Editing a nanobody against a bacterial MutS-like domain

The target is a bacterial DNA mismatch repair protein MutS-like N-terminal domain-containing protein.

Target sequence: MIAKKLINRYKELKQQVPDCILVMQVGIFMQVMNDDAHTIAELTGLQLQMGGDVNQPVVVGGFPHSGLNKYVGLLVREGHSVAVALQDEQKERHIREIIRVEIQKL

Starting nanobody, numbered sequentially: QVQLVESGGGLVQAGGSLRLSCVVSGSTGSEIRYGWYRQAPGKQRELVAAIDFLNFIYYVDSVKGRFTISKDNAKKTVYLQMNSLKPEDTADYFCNLRSLVTTDLDVWGQGTQVTVSS

Predicted complex (target, then binder):
Amino acid sequence: MIAKKLINRYKELKQQVPDCILVMQVGIFMQVMNDDAHTIAELTGLQLQMGGDVNQPVVVGGFPHSGLNKYVGLLVREGHSVAVALQDEQKERHIREIIRVEIQKL
Amino acid sequence: QVQLVESGGGLVQAGGSLRLSCVVSGSTGSEIRYGWYRQAPGKQRELVAAIDFLNFIYYVDSVKGRFTISKDNAKKTVYLQMNSLKPEDTADYFCNLRSLVTTDLDVWGQGTQVTVSS
Repeated sequence: MIAKKLINRYKELKQQVPDCILVMQVGIFMQVMNDDAHTIAELTGLQLQMGGDVNQPVVVGGFPHSGLNKYVGLLVREGHSVAVALQDEQKERHIREIIRVEIQKL
Repeated sequence: QVQLVESGGGLVQAGGSLRLSCVVSGSTGSEIRYGWYRQAPGKQRELVAAIDFLNFIYYVDSVKGRFTISKDNAKKTVYLQMNSLKPEDTADYFCNLRSLVTTDLDVWGQGTQVTVSS
């Protein structure tokens, strides 16, 4: 299954927030990709799916948009900055919120 | 032109099962989502189950554990297996297909009636 427009948009937005876990709305779900997907799956047990093509596979995690606050809260508690991208009525996606976590020195 | 045709509705006793089918014709692109909605008389249409092109699945709480959405891409068909049916499941059931990336693809079937008698 090829999801080139959505994958390309995720990559484009991730370049704006390379230090954040990016969660991007796709319909009724929030999606995370690649390293961000692995991070959230380790913390939550979230099921992962494969997208992209055979030459450039993309690991995708997804959770219902209604769970956004729960998942953001868990990520922030574990020390991860989070960027939230939402879709508008035109199905265009933009970063709408960034929650940054202070890095503590040890 | 994209068209959706539902089938499989009917009259069934409480506790029974039905399998709804939605056959898709036309070119849809790949970044799409299917939904089963229902509407009882005098009520708003509600989303019952959805499956997207990556197989992320949603169910409304009232049907979790009883209904299963699935798809067969080769047959261009979406199913709703409805088990343990209750009278409150009585409604017109509608198949929906919409694009996740554009606004110009949002198609509804004509519906199939499900009636659950006590």

All structures and binding outcomes here are computed predictions, not experimental measurements.

The first mutant changes S to G at position 99 in the binder's CDR3, and the predicted effect is strongly negative. S99 forms a backbone hydrogen bond with target K91, whereas the mutant cannot be placed on the target with confidence. Glycine keeps the backbone groups needed for that bond, so its extra flexibility may be what unsettles the loop.

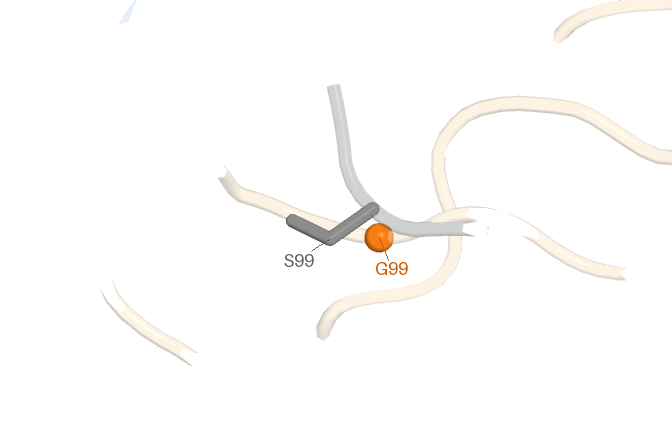
S to G at binder position 99, overlaid on the parent's pose with no target residue near enough to draw; close-ups show old side chains in gray, new ones in orange and target residues in blue. Dashes in these pictures mark polar contacts in a single prediction; only those that persist from model to model count as bonds in the text.

Changing L to S at position 54 in CDR2, together with T to L at position 103 in CDR3, is predicted to be highly deleterious. In the parent sequence, L54 rests against target V60 and T103 against target Q90. The mutant yields no reliable model of the complex. Serine offers little nonpolar surface to a valine, but either edit could be responsible.

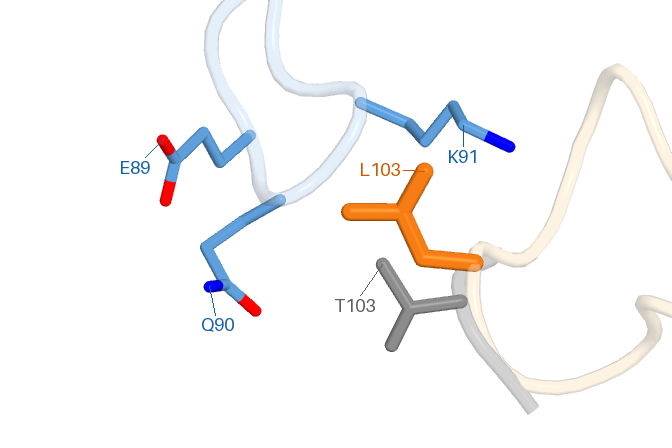
T to L at binder position 103, overlaid on the parent's pose near target E89, Q90 and K91.

An edit of R to E at position 98 in CDR3 is predicted to be beneficial. The arginine only grazes target K91, and both carry positive charge. Glutamate forms a salt bridge with that lysine, so the gain probably comes from turning a repulsion into an attraction. This mutant becomes the parent sequence.

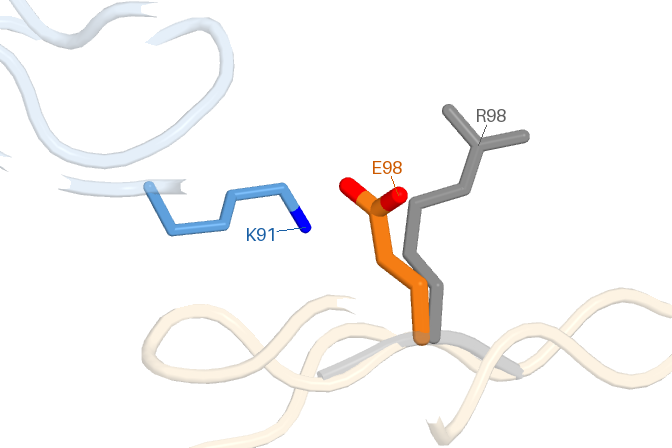
R to E at binder position 98, with target K91.

For F to Y at position 56 with I to F at position 57, both in CDR2, the predicted effect is strongly negative. F56 lies across target F29, Q49 and V60 to G62. Tyrosine adds hydrogen bonds to the backbone of V60 to G62 but loses the Q49 packing, while position 57 remains peripheral. Elsewhere, binder V101 gains a hydrogen bond to target K5, but binder E31 lets go of target L6, and binder F53 of target A3. Accommodating the new groups may shift the nanobody at a cost that the added bonds cannot repay.

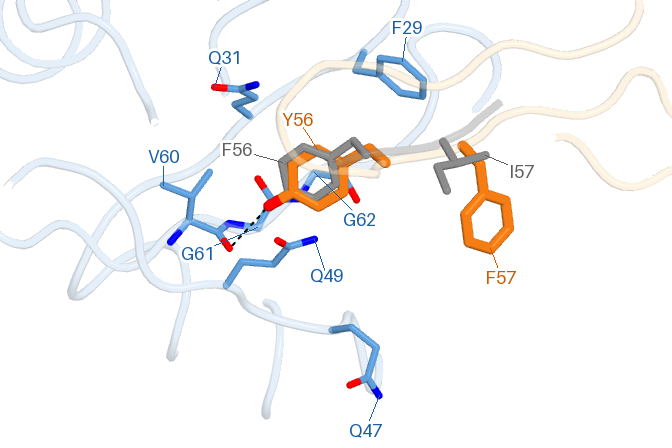
F to Y at binder position 56 and I to F at 57, with target F29, Q31, Q49 and V60 to G62.

Replacing L with F at position 100 in CDR3 is predicted to be very deleterious. Like leucine, phenylalanine contacts target L6 and V26 and keeps a backbone hydrogen bond to R93. It also reaches target G27, and binder T103 picks up target K91. These contacts do not explain the loss, although a rigid ring may fit this hydrophobic site less comfortably.

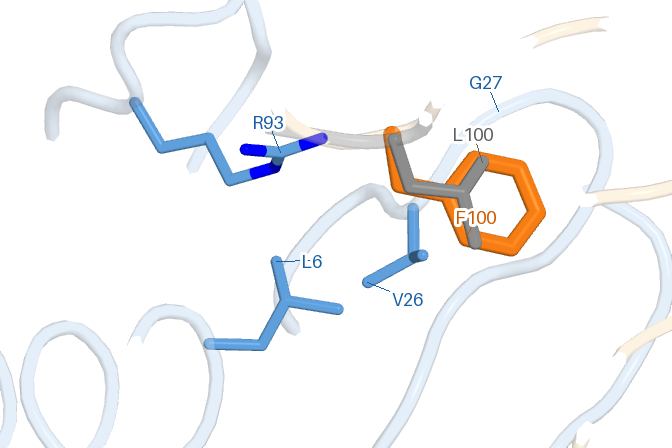
L to F at binder position 100, with target L6, V26, G27 and R93.

With L to K at position 54, the predicted effect is strongly negative. The lysine makes a hydrogen bond to the backbone of target M50 but gives up leucine's packing against target V60. Since this edit stands alone, it suggests that the nonpolar contact is worth more than the polar one replacing it.

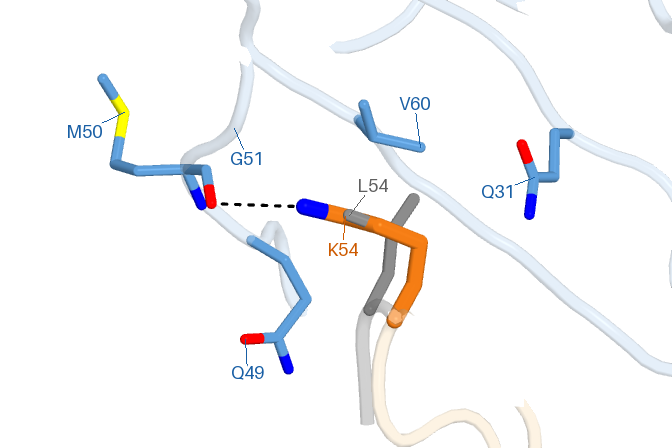
L to K at binder position 54, with target Q49, M50, G51 and V60.

The next mutant combines F to Y at position 53 with Y to F at position 58, both in CDR2, and the predicted effect is positive. Binder Y53 keeps the contact with target L6 but loses that with A3. Binder F58 still covers target I28 and F29 and now also meets P64, a nonpolar group of residues well suited to a phenyl ring. Neither edit can be credited alone, and both enter the parent sequence.

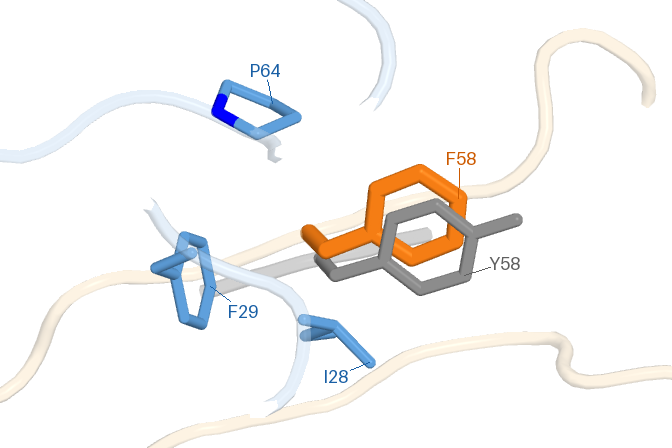
Y to F at binder position 58, with target I28, F29 and P64.

Changing T to G at position 103 is predicted to be neutral. Threonine sits against target Q90, while glycine only brushes target E89, Q90 and K91. The threonine side chain therefore seems to contribute little, in contrast to the serine at binder position 99. The parent sequence keeps T103.

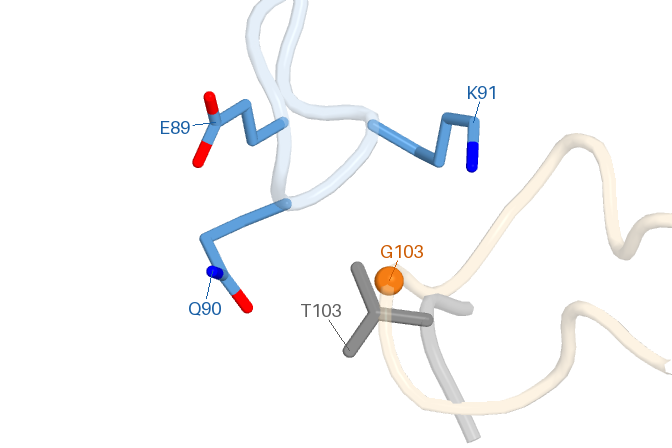
T to G at binder position 103, with target E89, Q90 and K91.

For R to Q at position 33 in CDR1, the predicted effect is positive. Arginine makes only marginal contact with target I28, whereas glutamine packs against it and hydrogen-bonds to its backbone. Binder A50 now reaches I28 too, and binder Y53 gains contact with target A3 and a hydrogen bond to target Q31. The shorter, uncharged side chain apparently lets the surfaces settle together. Q33 is carried forward.

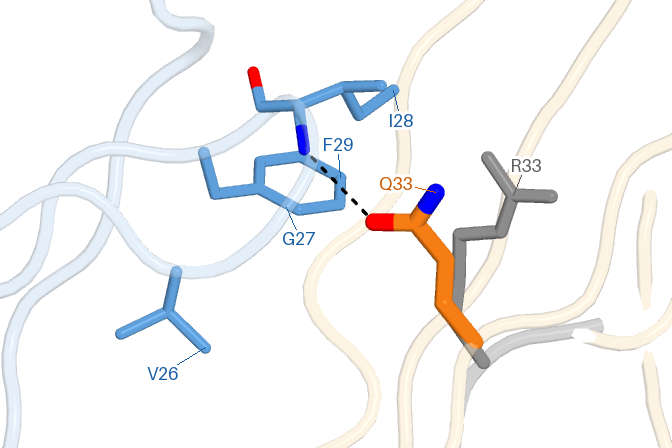
R to Q at binder position 33, with target V26, G27, I28 and F29.

A mutant with Q to W at position 33 and I to Y at position 57 is predicted to be deleterious. Tryptophan still contacts target I28 but lacks the hydrogen bond, and Y57 merely skims target F29 and P64. Binder I32 gains packing with target I2 and V26, and binder A50 with target F29, yet binder E31 loses its hold on target A3 and K5. The added bulk may push CDR1 out of its earlier fit, though the two edits cannot be separated.

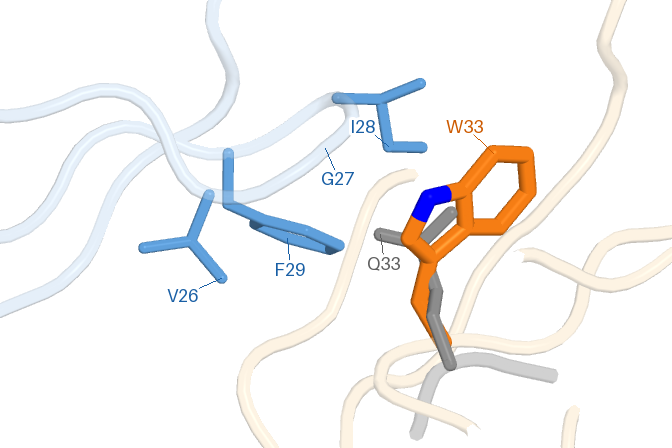
Q to W at binder position 33, with target V26, G27, I28 and F29.

When A to K at position 50 accompanies F to P at position 58, both in CDR2, the predicted effect is strongly negative. K50 still touches target I28, and P58 keeps I28 and F29 but no longer reaches P64. Binder Q33 loses both its packing and its hydrogen bond with I28, and binder D52 parts from F29. Lysine could crowd this region, and proline, which cannot donate a backbone hydrogen bond, could distort the binder's strand.

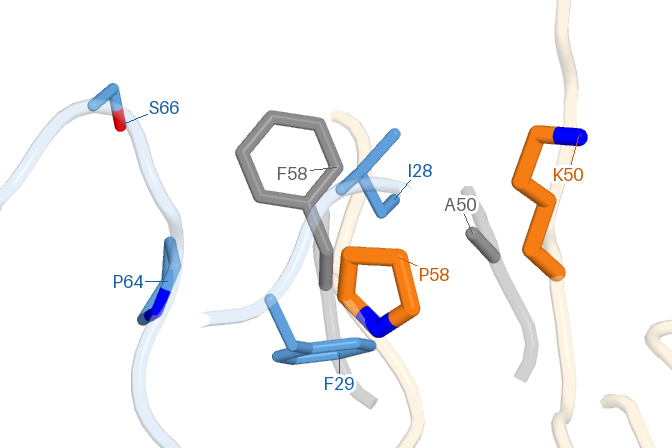
A to K at binder position 50 and F to P at 58, with target I28, F29, P64 and S66.

The pair F to Y at position 58 and V to T at position 101, the latter in CDR3, is predicted to be neutral. Y58 retains target I28, F29 and P64, and T101, similar in shape to valine, retains target K5 and L6. Binder E31 loses packing with K5, and binder L100 with L6, at little apparent cost. Either aromatic residue thus seems acceptable at position 58, which cautions against assigning the earlier gain to F58 alone. The parent sequence is unchanged.

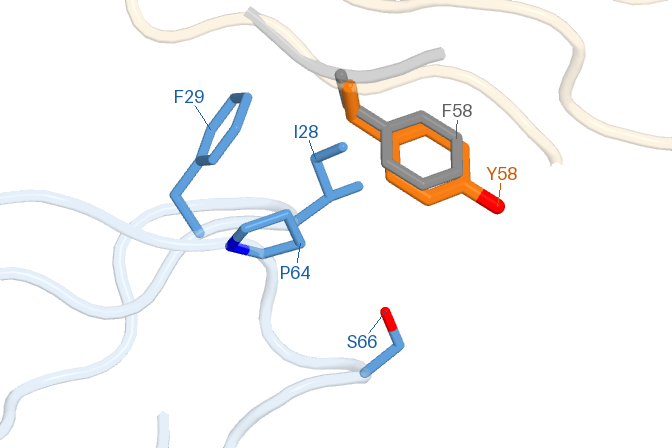
F to Y at binder position 58, with target I28, F29, P64 and S66.

Combining L to V at position 54 with N to D at position 55 in CDR2 is predicted to be deleterious. Valine comes only loosely against target V60 and its neighbors, while aspartate, like asparagine, hardly meets target Q49. New contacts from binder D52 and Y53 to target Q31 do not compensate. Valine may be too short to replace leucine, although the added charge could also matter.

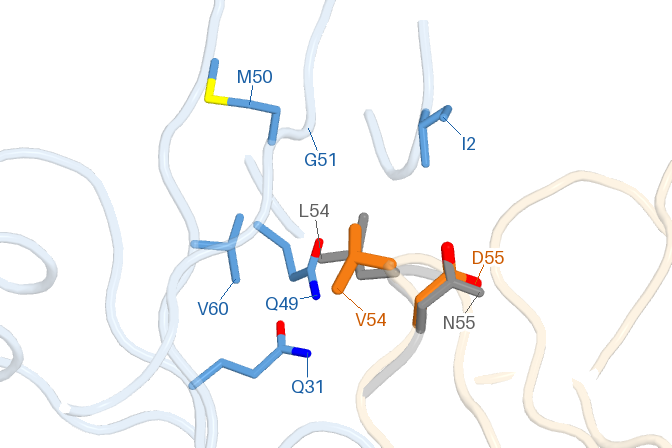
L to V at binder position 54 and N to D at 55, with target Q31, Q49, M50, G51 and V60.

For N to Y at position 55, the predicted effect is negligible. Both side chains make only glancing contact with target Q49, so the ring probably finds no surface to bury. The parent sequence retains N55.

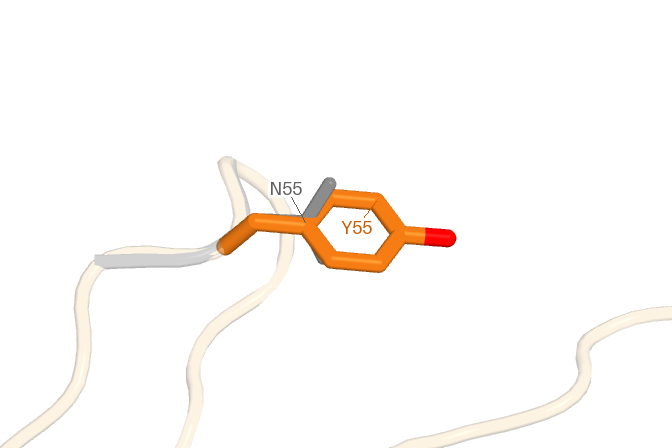
N to Y at binder position 55, with no target residue near enough to draw.

An edit of S to M at position 30 in CDR1 is predicted to be neutral. Serine lightly touches target I2 and A3, whereas methionine packs against target M1 and A3. The tip of a chain is often mobile, which may be why this extra contact earns nothing. The edit is not kept.

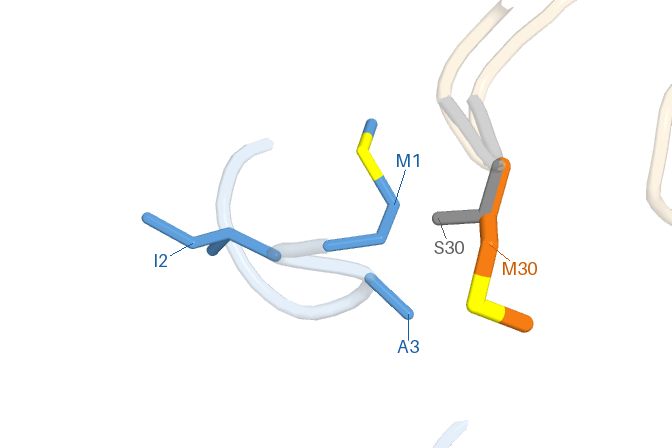
S to M at binder position 30, with target M1, I2 and A3.

With E to D at position 31 in CDR1 and F to M at position 56, the predicted effect is negative. Binder E31 packs along target A3, K5 and L6 and hydrogen-bonds to the backbone of K5 and L6, but the shorter aspartate keeps only A3. M56 holds target F29, G61 and G62 while losing Q31, Q49 and V60, and binder L100 slips off target L6. Both edits reduce contact, so both may contribute.

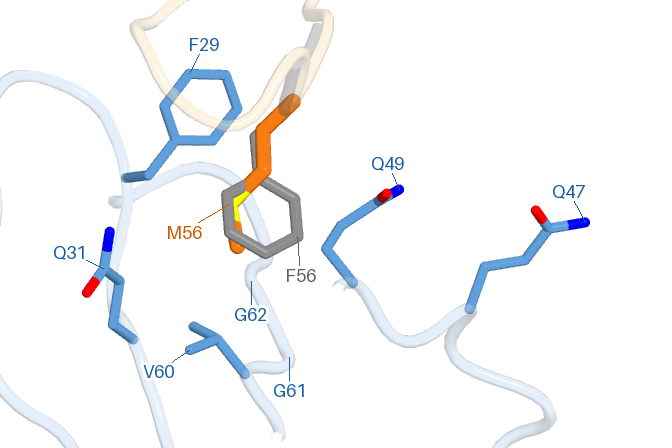
F to M at binder position 56, with target F29, Q31, Q49 and V60 to G62.

The best design overall carries R to Q at position 33, F to Y at position 53, Y to F at position 58 and R to E at position 98. Its interface is modelled with confidence, and its predicted binding is far better than that of the starting nanobody.

Final sequence: QVQLVESGGGLVQAGGSLRLSCVVSGSTGSEIQYGWYRQAPGKQRELVAAIDYLNFIFYVDSVKGRFTISKDNAKKTVYLQMNSLKPEDTADYFCNLESLVTTDLDVWGQGTQVTVSS

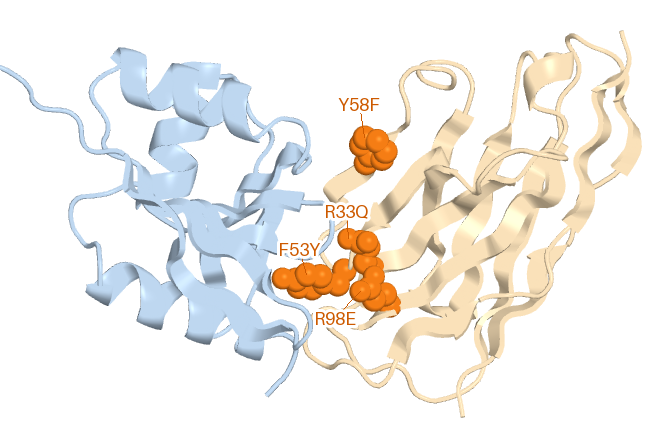
The final complex, with the target in pale blue, the binder in pale orange and side chains that differ from the start as orange spheres.

Against this target, the predictions favor a close-fitting nonpolar surface supported by well-placed polar groups. In CDR2, they favor leucine at position 54 against target V60, phenylalanine at 56 across target F29 and V60 to G62, and an aromatic ring at 58 over target I28, F29 and P64. Binder Y53 bridges target A3, L6 and Q31. In CDR1, the preferred model has a glutamate at 31 that reaches the backbone of target K5 and L6, and a glutamine at 33 that bonds to target I28. In CDR3, the predictions favor glutamate at 98 opposite target K91, serine at 99, leucine at 100 against target L6 and V26, and a compact side chain at 101.

The predictions disfavor arginine at binder positions 33 and 98, lysine at 54, glycine at 99 and phenylalanine at 100. Evidence from paired edits also argues, less directly, against shortening 31 or 54, enlarging 33, 50 or 57, replacing F56, or putting proline at 58. Positions 30, 55 and 103 each tolerate a substitution without predicted gain, and extra contacts or hydrogen bonds alone are no assurance of a better design.